# A nanobody against a Maribellus cyclase

The target, a cyclase from Maribellus (possibly one domain of it): MIASFVKHKVDNFEAWKKVYEEFSKVRKEKGVIGASVLQEISDPETVIVVHEFDNLDVASRFFESEELKNAMKNAGVQGQPEIWIGNVKERTPF

The starting nanobody, numbered sequentially along its chain: QVQLVESGGGPVEAGGSLRLSCAASGRTLGPNAMAWFRQAPGKEREFLSVLNLNDGRTSIADSVKGRFTMSRDPAKITVYLQMNGLKPEDTAVYYCAAAFFQIYSGPDNEELYRDWGQGTQVTVSS

In silico complex, binder last:
């Protein structure tokens, strides 16, 4: 299982969040199996999005999709997102 | 999908210089990292350099350190490989590769790069 961490600035958090929520069906269709949205503690217009995928190929197709590029533009994402990716080795729900 | 197009290859005399270019294009998000590899006849593909597009940080293979330099055009998704002091053993097909995420360690792992160019031939005569 793969987790991606995407950091980007947005024009407005609430406007971004609305577009993000409208993209939910597309995220599921593109293989996102888990998601968390974080707002940076020191900057309300910096968003960190955590997505989970089955593998690197699924993640690659999601991040290289036209739909994602268009959604990020419509959501008011500024500049190029910073993307980290890693293998999920453990998750503890407590 | 990201499309990668290399250019600037060709014949050159030993001791000469070439600058390779790779332009990334497509209807998708641009890559976070771009790299140069090469493959000489009968050899495995060899990592040369990676550049992380968000911060401009580069890493370069020891075998070409001091002769090869990777850089980018900040106005567009294009990277360069400046090759100086070329030797006959630098004769190879040179490939541009891209990853959708940042690469700071293990840049020689080809599986990290999901997009590859067709390659450009560099031939260094003695």

All structures and binding outcomes described here were computed, and none was measured in an experiment.

## CDR1 and CDR3 along the target's helices and strand

The first design changed the binder's asparagine 32 to glutamine. In CDR1, Asn32 had hydrogen-bonded to the backbone of the target's Pro81 and Ile83 and rested against Ile83. The mutation had essentially no effect on predicted binding, and the starting design remained the running best. Gln32 kept the same contacts, although the binder's Gly30 lost a backbone hydrogen bond to the target's Gln80. Both side chains end in an amide, and there was apparently room for the longer one.

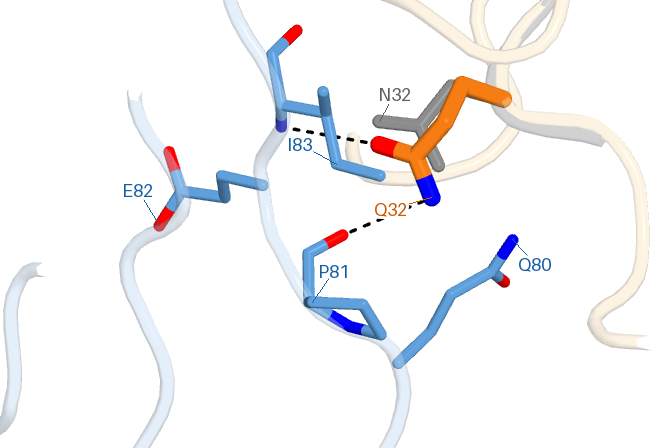
Asparagine 32 to glutamine beside the target's Gln80 to Ile83, with the old side chain gray, the new one orange and target residues blue. The close-ups each come from a single predicted structure, whose polar contacts are dashed; only those that persist from model to model count as bonds in the text.

Next, arginine 27 was changed to tyrosine. This CDR1 arginine had lain against the target's Glu66 and formed a salt bridge with it. Against the running best, the variant was predicted to be far weaker. Tyr27 found no steady partner, and the binder's neighboring Thr28 and Leu29 shifted their contacts. An uncharged ring cannot replace a charge pair, and losing that pair probably freed this end of the loop.

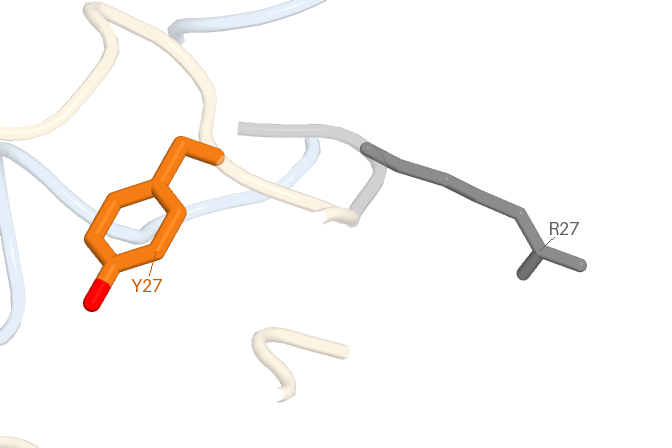
Arginine 27 to tyrosine, with the old binder laid onto the new pose and no target residue close enough to be drawn.

In CDR3, phenylalanine 100 was changed to leucine. Its ring had nestled among the target's helical Leu56, Ala59, Ser60 and Phe63 and the strand residue Ile85. The mutation was a large loss for predicted binding. Leu100 touched only Ser60 and Glu64, and the binder's Arg27 lost its salt bridge to Glu66. Although leucine is also hydrophobic, it seemed to lack the size and flat shape needed to fill the space between helix and strand.

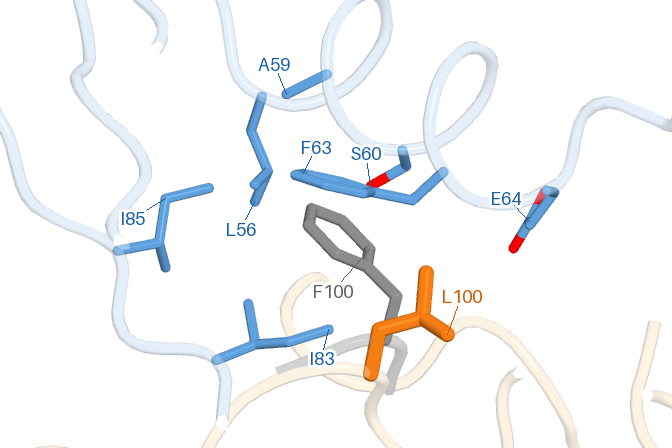
Phenylalanine 100 to leucine among the target's Leu56, Ala59, Ser60, Phe63, Glu64 and Ile85.

Another design changed asparagine 32 to valine, replacing the amide that bonded to the backbone of the target's Pro81 and Ile83. In the computed comparison, the advantage went to the running best. Val32 still touched Ile83 but made no hydrogen bond. Since glutamine had been tolerated, this stretch of the target seemed to reward a hydrogen-bonding side chain more than nonpolar contact alone.

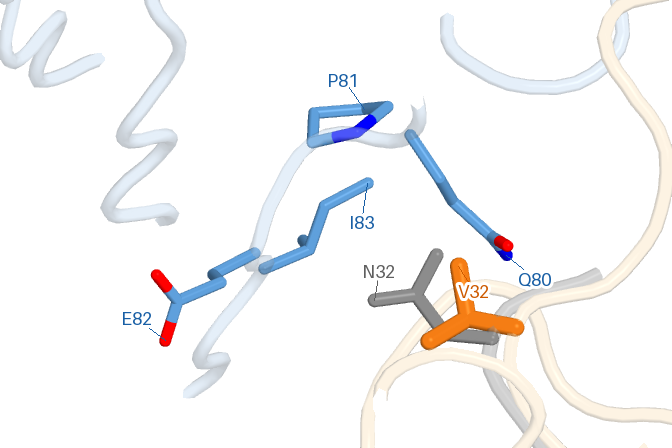
Asparagine 32 to valine beside the target's Gln80 to Ile83.

Phenylalanine 101, which lay against Ile83 and Ile85 on the target's strand, was then changed to proline. With this mutation, the binder was expected to bind much less strongly. The variant could not be placed reliably on the target, leaving no contacts to interpret. Proline removes the aromatic surface and restricts the backbone, right beside the binder's Gln102, whose main chain paired with Ile83. Either effect could have been responsible.

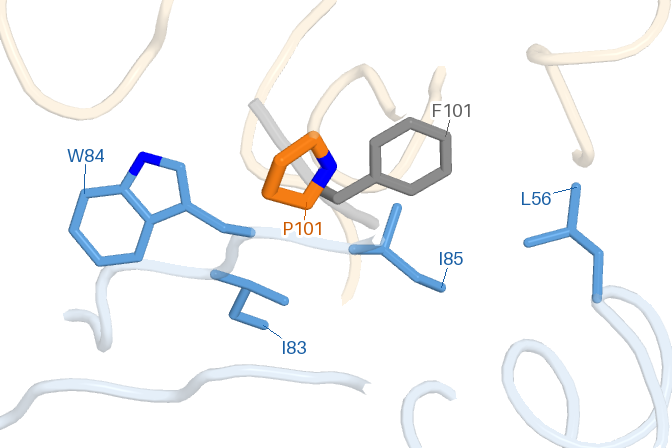
Phenylalanine 101 to proline, laid onto the earlier design's pose near the target's Leu56, Ile83, Trp84 and Ile85.

## CDR1, CDR2 and the region around Gln80

Leucine 29 was changed to alanine. From CDR1, the leucine had reached the target's helical Leu68, Lys69 and Met72. Predicted binding moved downward. Ala29 only grazed Phe63, Ser65 and Lys69, and a new backbone hydrogen bond from the binder's Thr28 to Lys69 did not make up the difference. A methyl group was probably too short to cover this largely nonpolar patch.

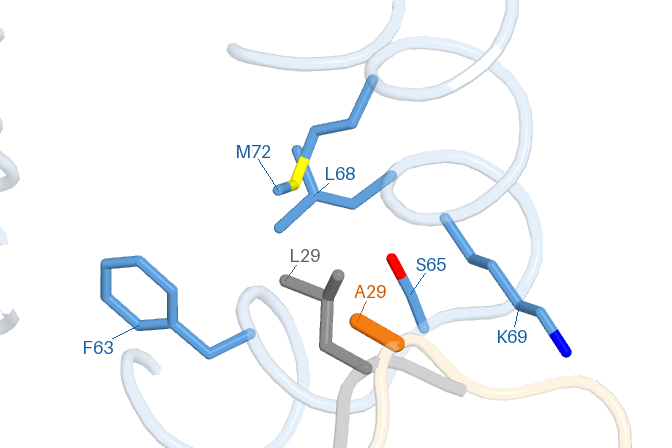
Leucine 29 to alanine near the target's Phe63, Ser65, Leu68, Lys69 and Met72.

In CDR2, asparagine 54, which rested against the target's Glu82, was changed to aspartate. The mutation weakened predicted binding. Asp54 still touched Glu82, but now brought a negative charge close to another. Because asparagine and aspartate are nearly the same shape, repulsion was the likeliest explanation.

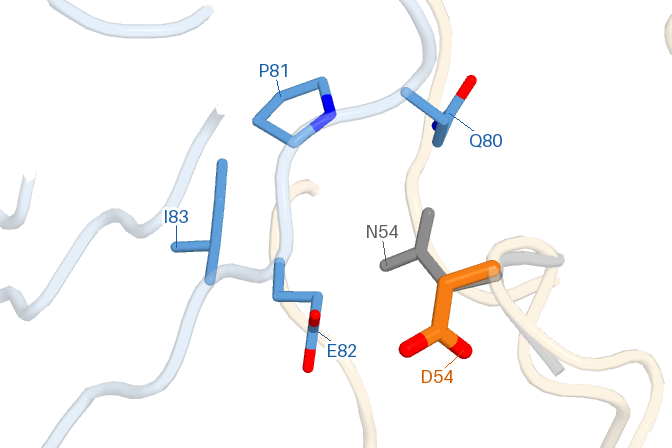
Asparagine 54 to aspartate near the target's Gln80 to Ile83, including Glu82.

The following design changed leucine 29 to glutamine, again at the contact with the target's Leu68, Lys69 and Met72. Its modelled binding was weaker than that of the running best. Of those partners, Gln29 kept only Met72. Glutamine has the reach that alanine lacks but ends in a polar group, so the two results together suggested a need for both bulk and hydrophobicity.

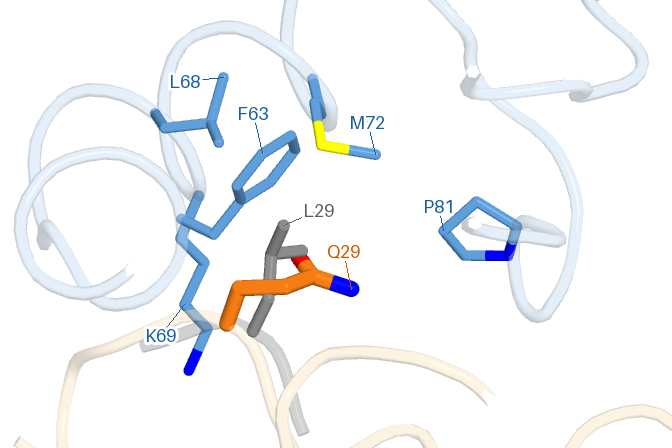
Leucine 29 to glutamine near the target's Phe63, Leu68, Lys69, Met72 and Pro81.

Proline 31 was changed to alanine. This CDR1 residue had touched the target through a hydrogen bond from its backbone to Gln80. The mutation was a severe loss for computed binding, and no dependable bound arrangement emerged. The contact alone did not explain this, since alanine has the same backbone carbonyl. The proline ring may have held CDR1 in a shape that presented its neighbors to the target.

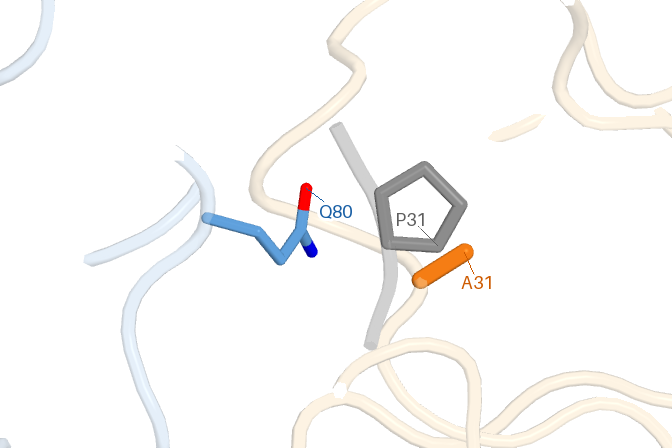
Proline 31 to alanine beside the target's Gln80.

## The helical face from Leu56 to Glu66

Phenylalanine 100 was next changed to histidine, in the site formed by the target's Leu56, Ala59, Ser60, Phe63 and Ile85. The prediction gave the running best a wide advantage. His100 retained Ser60 and Phe63 and hydrogen-bonded to Glu64, but lost Leu56, Ala59 and Ile85. A flat ring was apparently not enough: the smaller, polar one engaged an acidic neighbor and left much of the hydrophobic site uncovered.

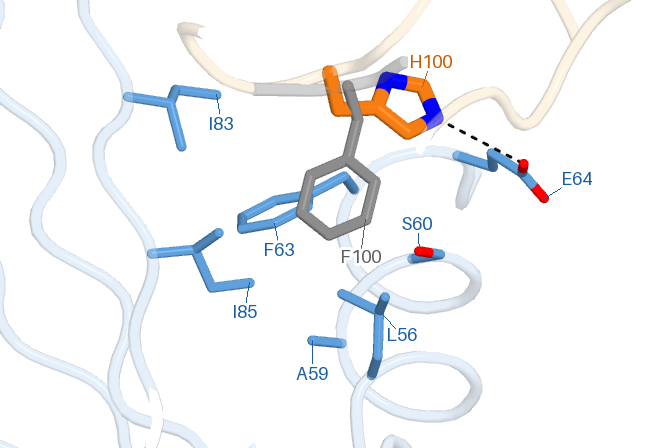
Phenylalanine 100 to histidine among the target's Leu56, Ala59, Ser60, Phe63, Glu64 and Ile85.

Arginine 27, the salt-bridge partner of the target's Glu66, was changed to leucine. So mutated, the binder was predicted to bind far less strongly. Leu27 made only a backbone hydrogen bond to Lys69. Aromatic and aliphatic replacements had now both lost Glu66, which pointed to the positive charge as the feature that mattered.

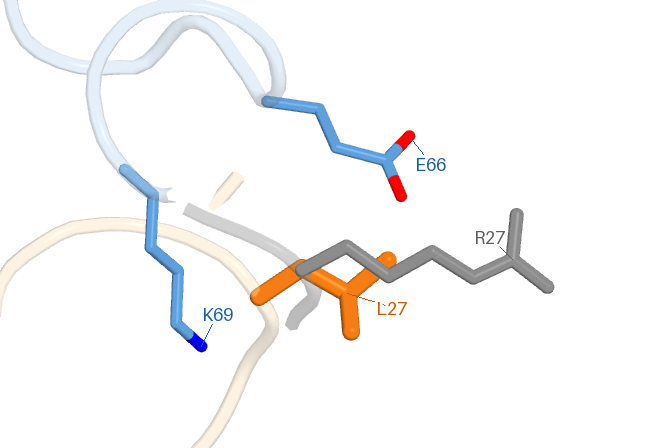
Arginine 27 to leucine near the target's Glu66 and Lys69.

In CDR3, arginine 114 was changed to phenylalanine. The arginine had lain against the target's Leu56 and Ser60 and formed a salt bridge with Asp57. Predicted binding moved upward, and this design became the running best. Phe114 gave up the salt bridge but rested against Leu56, Asp57 and Ser60, while the binder's Phe101 gained contact with Leu56. The ring probably extended the hydrophobic cluster made by the binder's Phe100 and Phe101. Unlike the charge pair at position 27, this one seemed worth less than the nonpolar contact that replaced it.

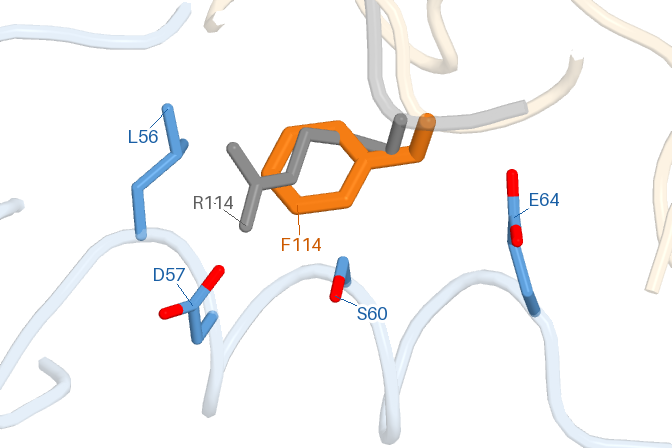
Arginine 114 to phenylalanine near the target's Leu56, Asp57, Ser60 and Glu64.

With Phe114 carried forward, phenylalanine 100 was again changed to leucine. The ring had still been in contact with the target's Leu56, Ala59, Ser60, Phe63 and Ile85. The mutation greatly weakened predicted binding, and this time the complex could not be modelled with confidence. The added aromatic residue nearby evidently could not stand in for Phe100.

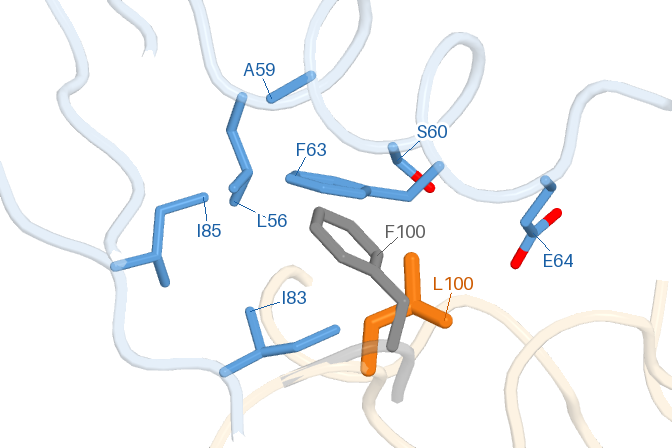
Phenylalanine 100 to leucine in the Phe114 binder, among the target's Leu56, Ala59, Ser60, Phe63 and Ile85.

## The strand and its surroundings

Glutamine 102 was changed to threonine. This CDR3 residue had paired backbone to backbone with the target's Ile83 and lain against Trp84. Compared with the running best, the variant was computed to be much weaker. Thr102 kept the pairing and added a side-chain hydrogen bond to the Ile83 backbone, but no longer touched Trp84. Elsewhere, the binder's Asn32 lost its bond to Ile83 and gained one to Gln80. The short, branched side chain may have disturbed the fit along the strand, though these mixed changes did not readily explain so large a drop.

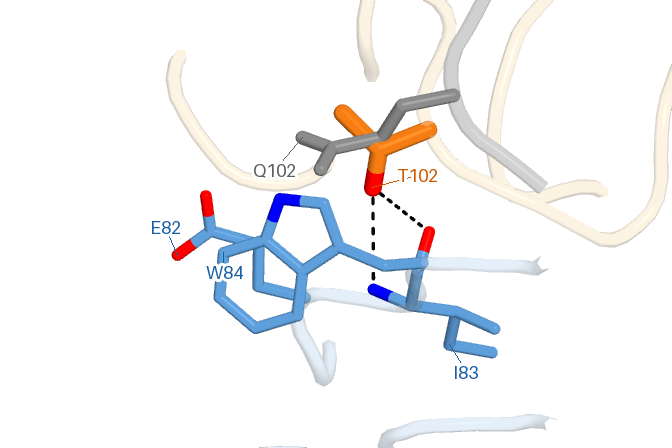
Glutamine 102 to threonine beside the target's Glu82, Ile83 and Trp84.

Proline 31, whose backbone bonded to the target's Gln80, was then changed to isoleucine. This was a major loss for predicted binding, and the variant had no reliable placement. A larger hydrophobic side chain had served no better than alanine, supporting the inference that proline contributed by constraining the loop.

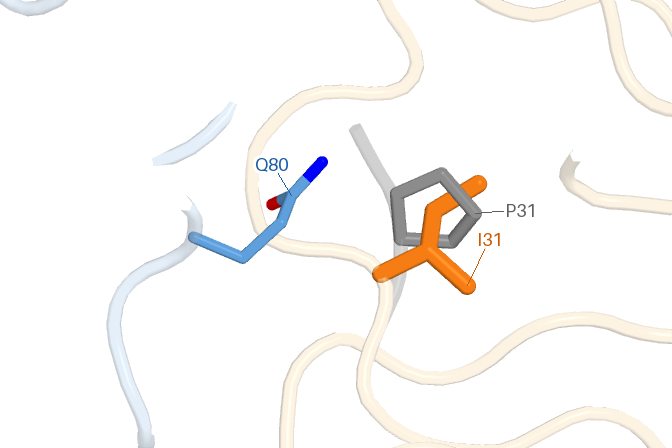
Proline 31 to isoleucine beside the target's Gln80.

Asparagine 32 was changed to arginine. The asparagine had touched the target's Ile83 and hydrogen-bonded to the backbone there and at Pro81. The predicted advantage went to the variant, which became the running best. Arg32 gave up those backbone bonds, hydrogen-bonded to Gln80 instead, and lay against both Gln80 and Ile83. The binder's Asn54 also gained a hydrogen bond to Glu82, and its Gln102 gained contacts with Glu82 and Ile83. Arginine probably suited the site by combining a hydrogen-bonding tip, which valine lacked, with more reach and contact surface than either amide.

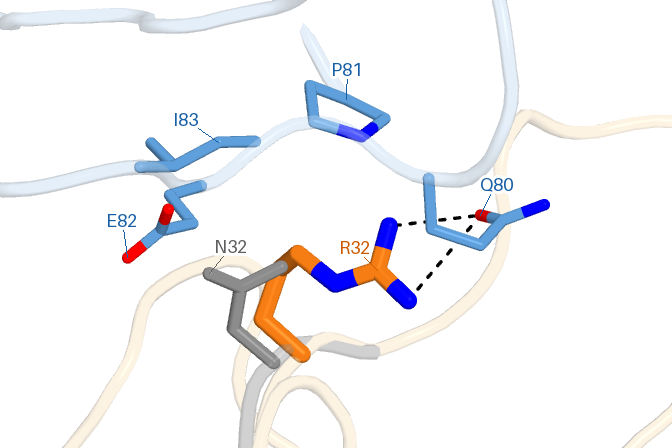
Asparagine 32 to arginine beside the target's Gln80 to Ile83.

In the binder carrying both Arg32 and Phe114, phenylalanine 100 was changed to leucine, at the same contact with the target's Leu56, Ala59, Ser60, Phe63 and Ile85. The mutated binder was expected to bind much less strongly, and no trustworthy complex was obtained. The dependence on phenylalanine had persisted in every background tested, consistent with its serving as a central anchor.

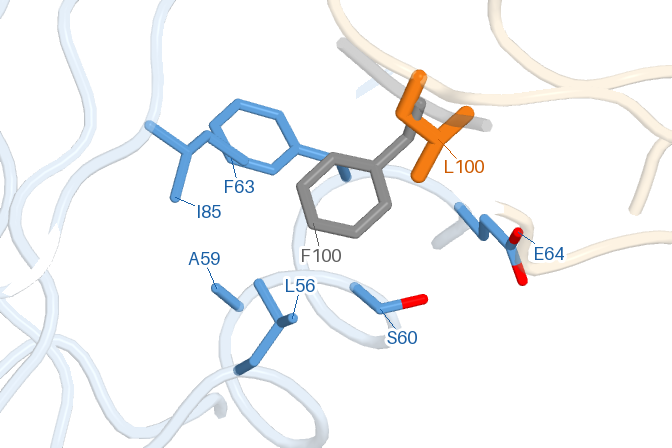
Phenylalanine 100 to leucine in the Arg32 and Phe114 binder, among the target's Leu56, Ala59, Ser60, Phe63 and Ile85.

## The whole interface

The best design overall carried two mutations, arginine 114 to phenylalanine and asparagine 32 to arginine. It was predicted to bind better than the starting nanobody, and its interface was modelled with confidence.

Its sequence: QVQLVESGGGPVEAGGSLRLSCAASGRTLGPRAMAWFRQAPGKEREFLSVLNLNDGRTSIADSVKGRFTMSRDPAKITVYLQMNGLKPEDTAVYYCAAAFFQIYSGPDNEELYFDWGQGTQVTVSS

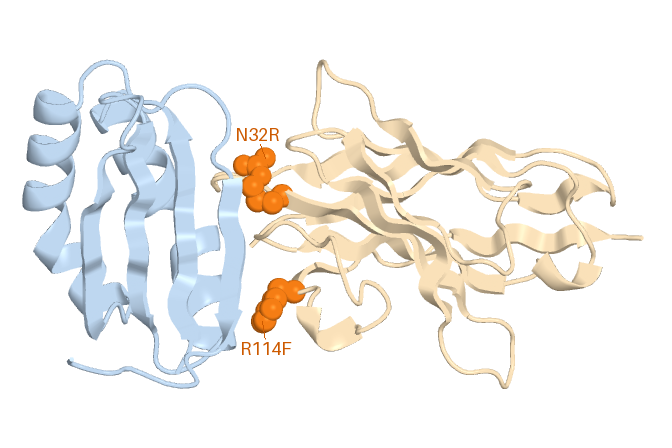
The whole final complex, with the target pale blue, the binder pale orange and the side chains that differ from the start shown as orange spheres.

The predictions favored an aromatic core in the binder's CDR3: Phe100 between the target's helix and strand, Phe101 against Ile83 and Ile85, and Phe114 over Leu56. Beside that core, they preferred glutamine to threonine at binder position 102, which paired with the backbone of Ile83.

In CDR1, they favored a positive charge at position 27 for the target's Glu66, a bulky hydrophobic residue at 29 near Met72, and proline at 31, probably for loop shape. Position 32 did best with a long hydrogen-bond donor reaching the target's Gln80. In CDR2, position 54 was better served by a neutral amide facing Glu82.

The changes to avoid, by these predictions, were smaller or more polar side chains at binder positions 29 and 100, uncharged ones at 27, a short nonpolar one at 32 and an acidic one at 54, along with removing proline at 31 or introducing it at 101.